User: The target is a DUF6455 domain-containing protein: MLDTRPNQPLGDEKEHYWLVQRMAQANGTDLVAAVDAGLLTQADWAGMVQRCRGCQWAEGCQRWLDRPVDALRETPEACVNHAWFAELQDWLRE

The starting minibinder is: QPHYDLAEQFRLLNTEAAQKIFNKAFDKSQDELRKETGKSDQSDDELIEIRNSAFARFLKAVNQ

Structure prediction before any mutation:
Amino acid sequence: MLDTRPNQPLGDEKEHYWLVQRMAQANGTDLVAAVDAGLLTQADWAGMVQRCRGCQWAEGCQRWLDRPVDALRETPEACVNHAWFAELQDWLRE
Amino acid sequence: QPHYDLAEQFRLLNTEAAQKIFNKAFDKSQDELRKETGKSDQSDDELIEIRNSAFARFLKAVNQ
Repeated sequence: MLDTRPNQPLGDEKEHYWLVQRMAQANGTDLVAAVDAGLLTQADWAGMVQRCRGCQWAEGCQRWLDRPVDALRETPEACVNHAWFAELQDWLRE
Repeated sequence: QPHYDLAEQFRLLNTEAAQKIFNKAFDKSQDELRKETGKSDQSDDELIEIRNSAFARFLKAVNQ
């Protein structure tokens, strides 16, 4: 697929702010610990939210997050922040 | 003294009730910036400003 962008601008700021935070909760990325360790700055967080706003998978992300799961899950590869979460998790395990 | 560090935002904005209060604060801060600048769209830096202002409003609302 050469171009999968919707015919819309970036996704809603508030919606995606919470989607990123919910994804961290679901995949076990301790955002407080990441900030306290100097691994995640205000600019980094803003960048994660901005990447999420450009995501083509937002509806799927919400359905995935809404599933009633009582265990931590791996970040879906469809998440545009997948690599970022993986890096934070690797650092925090160290 | 008001402190708007990112970790505190994560600690306090992790429930649906807190998020609803923050969303209202965000809307008010965004409206103020839109009136001040005459712009309907915000840059990344302006969105950070709005979030920080919204968090200050949130703290006053829940600490009131």

Reply: All structures here are modelled, so every effect on binding is a prediction rather than a measurement.

User: Does p.Lys28Ile reduce the binder's affinity for the target?

Reply: Lys28, in the binder's second helix, has no steady contact with the target. No, predicted affinity seems steady. Isoleucine finds no partner either, which probably explains why the lost charge matters so little. The starting design remains the parent sequence.

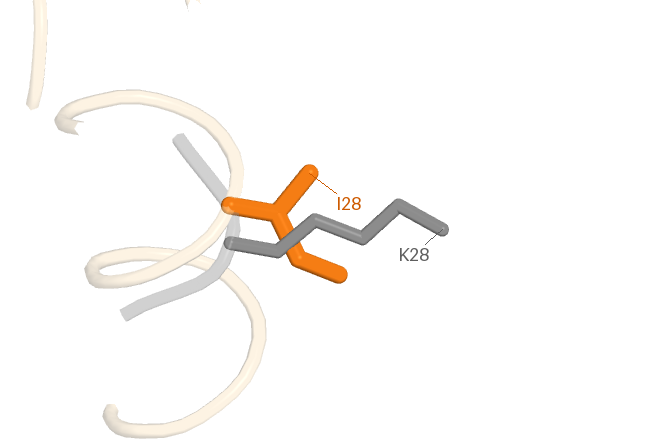
The site of p.Lys28Ile, with the old side chain gray and the new one orange; target residues, blue in other close-ups, are too distant to appear. Throughout, dashed lines are the polar contacts of just the one model drawn; the discussion ignores those that don't recur across predictions.

User: Would p.Asp27Val tighten or loosen the grip on the target?

Reply: Asp27, in helix 2, forms a salt bridge with target Lys14. The replacement is predicted to loosen the grip, and the mutant cannot be placed reliably on the target. Valine has no charge to pair with lysine, a likely cause. Asp27 stays.

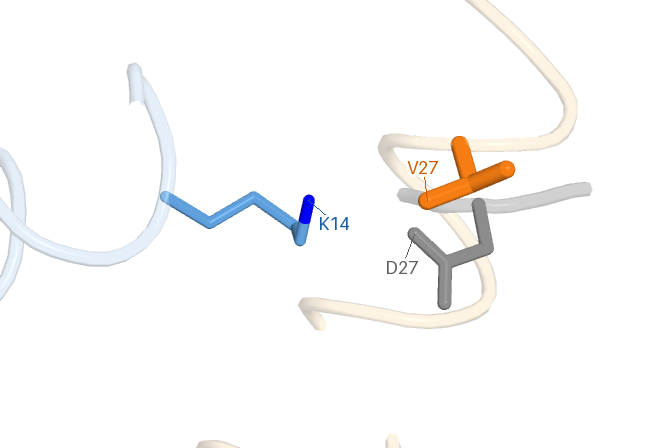
The p.Asp27Val replacement beside target Lys14.

User: Should I prioritize p.Leu6Lys when choosing which binders to make?

Reply: Leu6, in helix 1, rests against target Val35 and Trp45. No, deprioritize it; predicted binding falls sharply. No dependable bound arrangement emerges, plausibly because a charged amine is costly to bury against these nonpolar side chains.

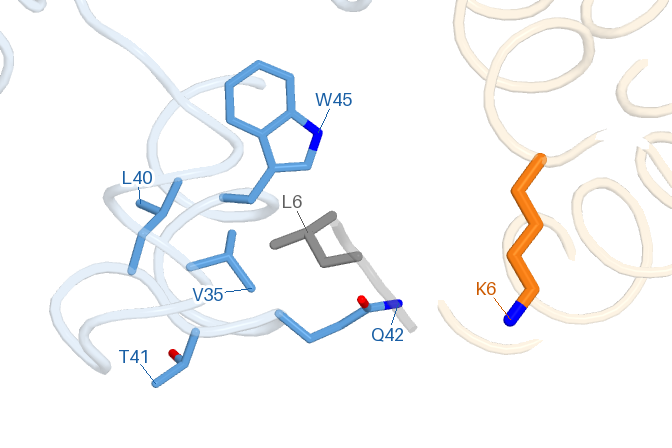
The p.Leu6Lys mutant laid onto the parent sequence's pose, with target Val35, Leu40, Thr41, Gln42 and Trp45.

User: Does p.Phe10Trp + p.Arg11Tyr reduce affinity?

Reply: In helix 1, Phe10 nestles among target Gln21, Leu31, Val35, Leu40 and Trp45, while Arg11 touches target Val32 and forms a salt bridge with Asp36. Yes, computed affinity seems to decrease greatly, and the binder's placement becomes uncertain. Tryptophan may overfill the pocket, and tyrosine cannot keep the salt bridge, but their effects cannot be separated.

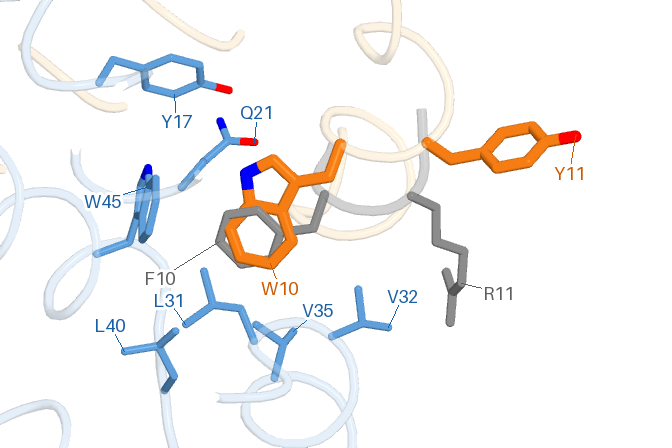
The p.Phe10Trp + p.Arg11Tyr replacements among target residues including Leu31, Val32, Val35 and Trp45.

User: Would p.Arg51Trp tighten or loosen the grip?

Reply: Arg51, in helix 3, forms a salt bridge with target Glu13 and leans on Tyr17. The replacement is predicted to tighten it. Trp51 lies against target Tyr17, Trp45, Ala46 and Val49, suggesting that covering this nonpolar patch with a broad ring is worth more than the charge pair. Binder Leu6, Phe22 and Asn23 also gain packing against target Gln42, Tyr17 and Trp18, respectively. This mutant becomes the parent sequence.

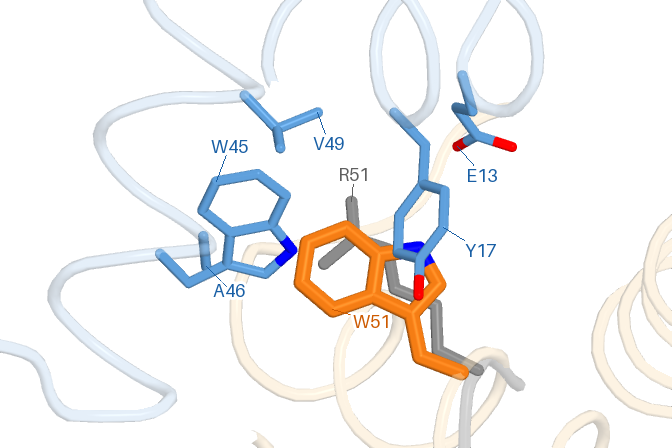
The p.Arg51Trp replacement with target Glu13, Tyr17, Trp45, Ala46 and Val49.

User: Should I prioritize p.Asp5Ser?

Reply: Asp5 sits in a binder loop, without a lasting target contact. There is no particular reason to; predicted binding is about unchanged. Serine makes no contact either. Salt bridges from binder Arg34 to target Glu13 and from binder Asp41 to target Arg53 disappear at no evident cost. The parent sequence keeps Asp5.

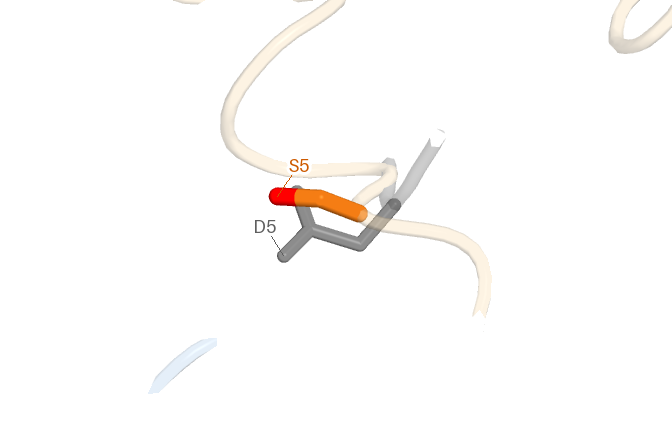
The site of p.Asp5Ser, with no target residue near enough to draw.

User: Does p.Asn14Glu reduce affinity?

Reply: Asn14, in the loop after helix 1, only grazes target Gln25. No, modelled affinity seems steady. Glutamate has no stable contact, so that light touch probably contributes little here. The replacement is not kept.

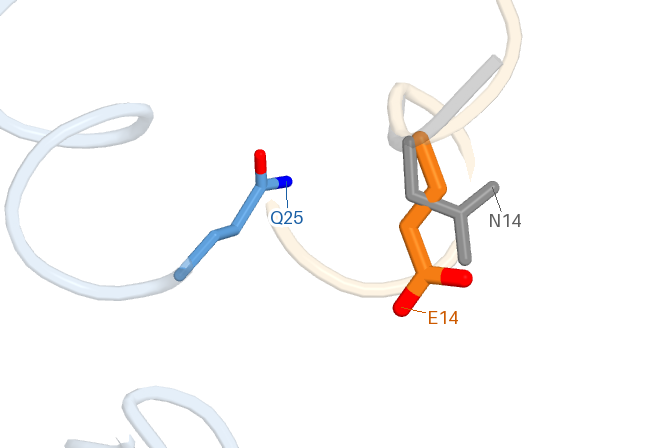
The p.Asn14Glu replacement near target Gln25.

User: Would p.Asn14His tighten or loosen the grip?

Reply: This changes the same loop asparagine that brushes target Gln25. Neither, likely, according to the prediction. Histidine also fails to engage the target, consistent with a position on the rim of the interface. Asn14 stays.

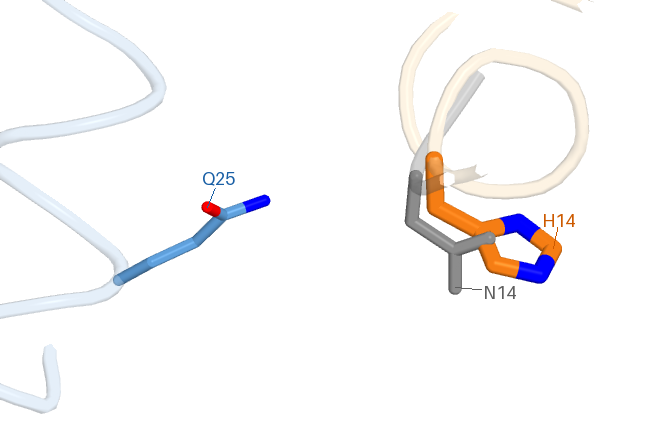
The p.Asn14His replacement near target Gln25.

User: Should p.Asp44His be high on my list to make?

Reply: Asp44, in helix 3, touches target Ala46 and hydrogen-bonds to Gln50. No, deprioritize it; expected binding falls. Histidine sits against target Ala43 and Ala46 and bonds to the backbone of Ala43 and Gly47. However, the bond to target Gln50 is gone, as is binder Arg34's salt bridge to target Glu13. The new contacts apparently do not repay those losses.

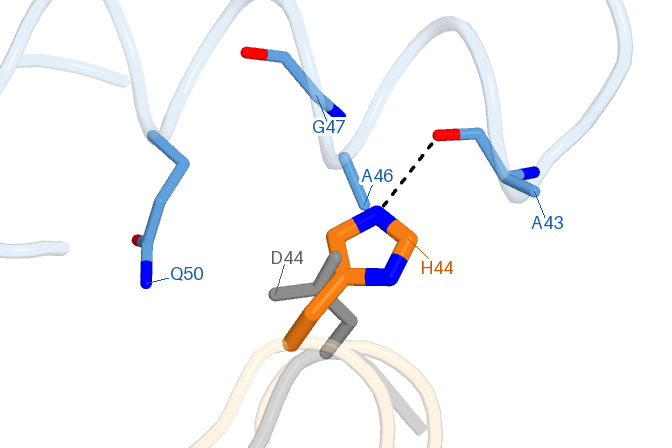
The p.Asp44His replacement with target Ala43, Ala46, Gly47 and Gln50.

User: Does p.Leu13Phe + p.Leu47Asn reduce affinity?

Reply: The binder's loop residue Leu13 lies against target Trp18, and its helix 3 residue Leu47 against target Glu13 and Gln50. Yes, predicted affinity seems to drop steeply, leaving no trustworthy model of the complex. Phenylalanine may crowd the tryptophan, while the polar asparagine may sacrifice packing. Either or both could be responsible.

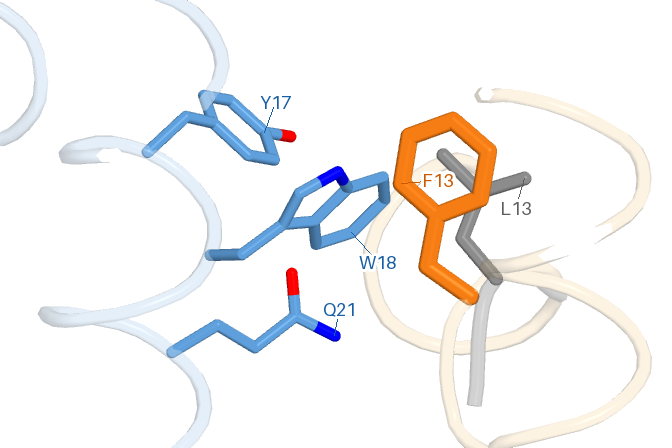
The p.Leu13Phe replacement with target Tyr17, Trp18 and Gln21.

User: Would p.Leu47Thr tighten or loosen the grip?

Reply: Here the leucine against target Glu13 and Gln50 changes alone. The modelled grip loosens. Threonine scarcely reaches either residue, suggesting that it is too short to fill the space. Binder Gln42 gains a hydrogen bond to target Glu13, but binder Arg34 loses its salt bridge there, and binder Leu6 parts from target Gln42. Leu47 stays.

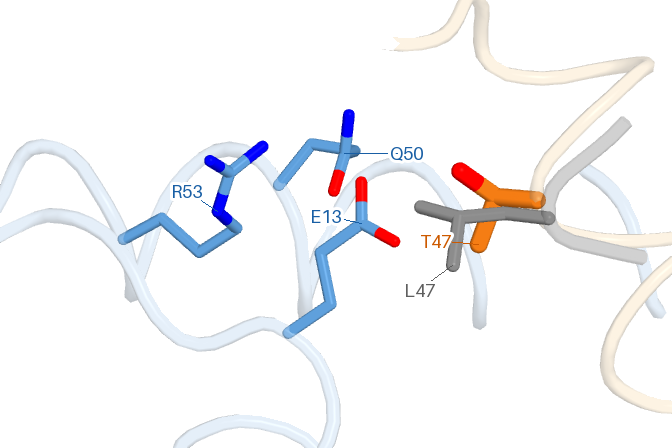
The p.Leu47Thr replacement with target Glu13, Gln50 and Arg53.

User: Should I prioritize p.Gln19Glu?

Reply: Gln19, in helix 2, rests on target Trp18. No particular reason; computed binding is essentially unchanged. Glutamate is similar in shape and keeps the contact, so shape may matter more than charge here. The parent sequence retains Gln19.

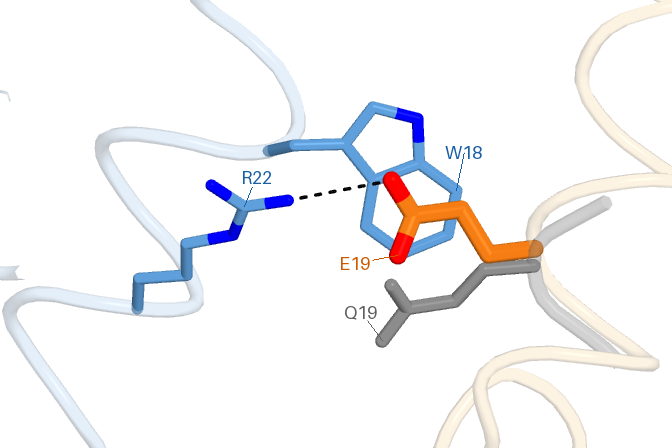
The p.Gln19Glu replacement with target Trp18 and Arg22.

User: Does p.Leu12Gln + p.Asp31Ala + p.Asp44Asn reduce affinity?

Reply: Leu12 in helix 1 and Asp31 in helix 2 have no steady target partners, while Asp44 touches target Ala46 and bonds to Gln50. No, predicted affinity seems to increase. Asn44 keeps both contacts, and Gln12 and Ala31 make none. Binder Gln42 gains backbone hydrogen bonds with target Glu13 and Gln50, and binder Trp51 bonds to target Gln42. Asparagine appears to do aspartate's job without the charge, but no single replacement can take the credit. All three enter the parent sequence.

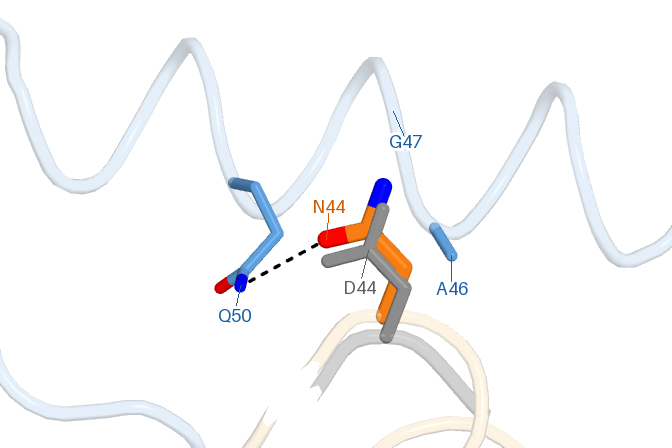
The p.Asp44Asn replacement with target Ala46, Gly47 and Gln50.

User: Would p.Phe22Ile + p.Asn52Gln tighten or loosen the grip?

Reply: Phe22, in helix 2, contacts target Tyr17 and Trp18, and Asn52, in helix 3, hydrogen-bonds to target Gln42. The pair is predicted to tighten it. Ile22 touches only Trp18, Gln52 has no steady partner, and some other contacts lapse, including binder Phe10's with target Gln21. In exchange, binder Trp51 packs against and bonds to target Glu13, and binder Leu13 gains a backbone hydrogen bond with target Gln21. The smaller isoleucine may let its neighbours settle differently, though the two replacements are not separated here. Both join the parent sequence.

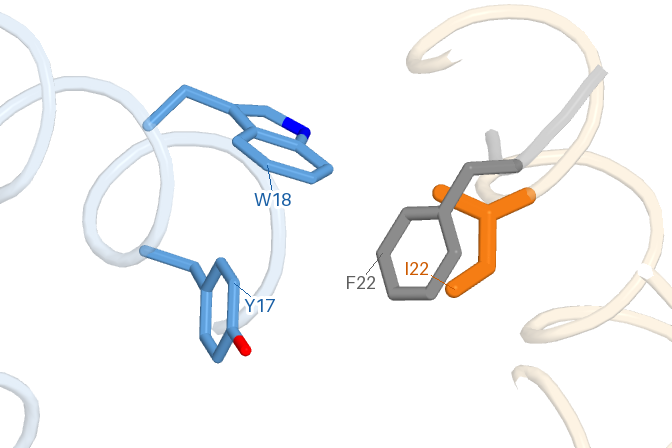
The p.Phe22Ile replacement with target Tyr17 and Trp18.

User: Should I prioritize p.Asn14Glu + p.Ile22Phe + p.Ser53Ala?

Reply: Binder Asn14 now skims target Gln21 and Gln25, Ile22 touches target Trp18, and Ser53 in helix 3 has no steady contact. No, deprioritize it; predicted binding falls. Neither Glu14 nor Ala53 engages the target. Phe22 regains target Tyr17, but binder Trp51 loses its hold on target Glu13, and binder Leu13 its bond to target Gln21. Binder Asp5 also comes near the like-charged target Asp36. The returning ring may undo the tighter fit, although the other replacements could contribute.

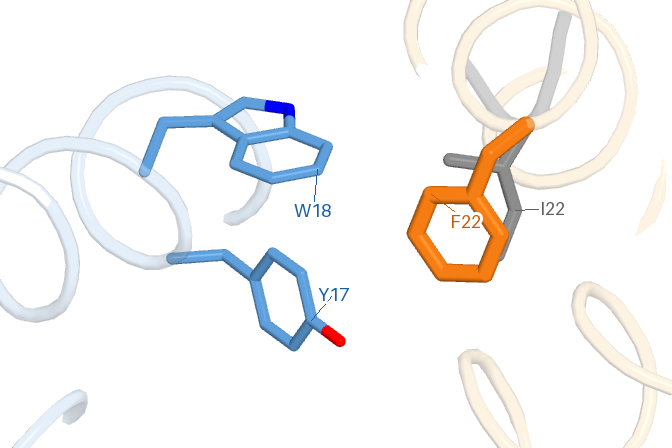
The p.Ile22Phe replacement with target Tyr17 and Trp18.

User: Does p.Ile22Phe + p.Asp45Glu reduce affinity?

Reply: Ile22 rests on target Trp18, and Asp45, in helix 3, has no regular partner. Yes, computed affinity seems to decrease greatly. Phe22 again reaches target Tyr17 as well as Trp18, and the same links to target Glu13 and Gln21 vanish, which strengthens the suspicion against phenylalanine. Glu45 makes no steady contact, so the contacts do not explain why this drop is larger.

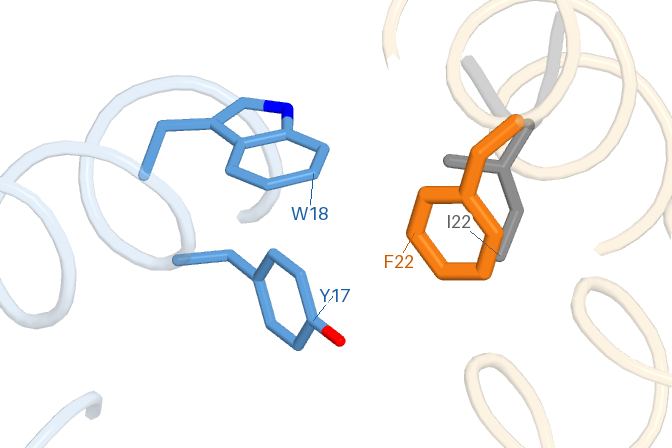
Target Tyr17 and Trp18 beside the p.Ile22Phe replacement.

User: Would p.Asn14Glu + p.Val62Ile tighten or loosen the grip?

Reply: Asn14 lightly touches target Gln21 and Gln25, while Val62, in helix 3, has no steady contact. The pair is expected to loosen it. Neither new residue engages the target. Hydrogen bonds from binder Gln9 to target Tyr17 and from binder Leu13 to target Gln21 are lost, and binder Asp5 nears target Asp36. Since p.Asn14Glu alone is neutral in an earlier parent sequence, the loop may now be more sensitive, or Ile62 may act indirectly.

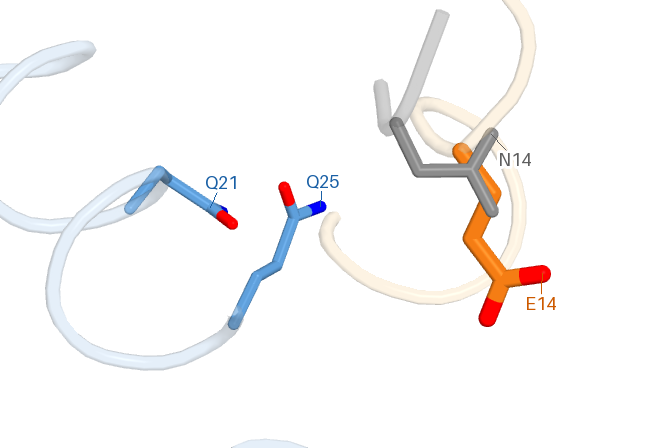
The p.Asn14Glu replacement near target Gln21 and Gln25.

User: Which design comes out best overall?

Reply: The best carries p.Leu12Gln + p.Phe22Ile + p.Asp31Ala + p.Asp44Asn + p.Arg51Trp + p.Asn52Gln. It is predicted to bind far better than the starting design, and its interface is modelled with confidence.

Its sequence is: QPHYDLAEQFRQLNTEAAQKIINKAFDKSQAELRKETGKSDQSNDELIEIWQSAFARFLKAVNQ

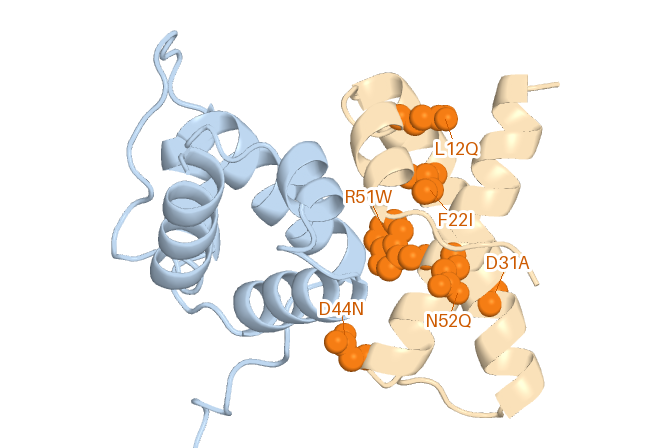
The whole final complex, with the target pale blue, the binder pale orange and side chains that differ from the start as orange spheres.

User: What does this target want from a binder?

Reply: On helix 1, the predictions favor nonpolar Leu6 and Phe10 against the patch around target Val35 and Trp45. Beside them, binder Gln9 hydrogen-bonds to target Tyr17, and binder Arg11 pairs with target Asp36.

In the following loop and helix 2, binder Leu13, Gln19, Ile22 and Asn23 gather around target Trp18, and an acidic residue at 27 suits target Lys14. Isoleucine looks preferable to phenylalanine at 22, though that comparison always involves other replacements.

On helix 3, the predictions favor leucine's reach at 47, asparagine or aspartate at 44 beside target Ala46 and Gln50, and tryptophan at 51. That tryptophan is the only gain traced to a single replacement, and in the final model it lies against target Glu13, Lys14, Tyr17 and Trp18.

They argue against lysine at binder position 6, valine at 27, histidine at 44 and short polar residues at 47. Larger rings at 10 and 13 are suspect too, though each appears only in a double mutant. Single replacements at the peripheral positions 5, 14 and 28 bring no predicted gain.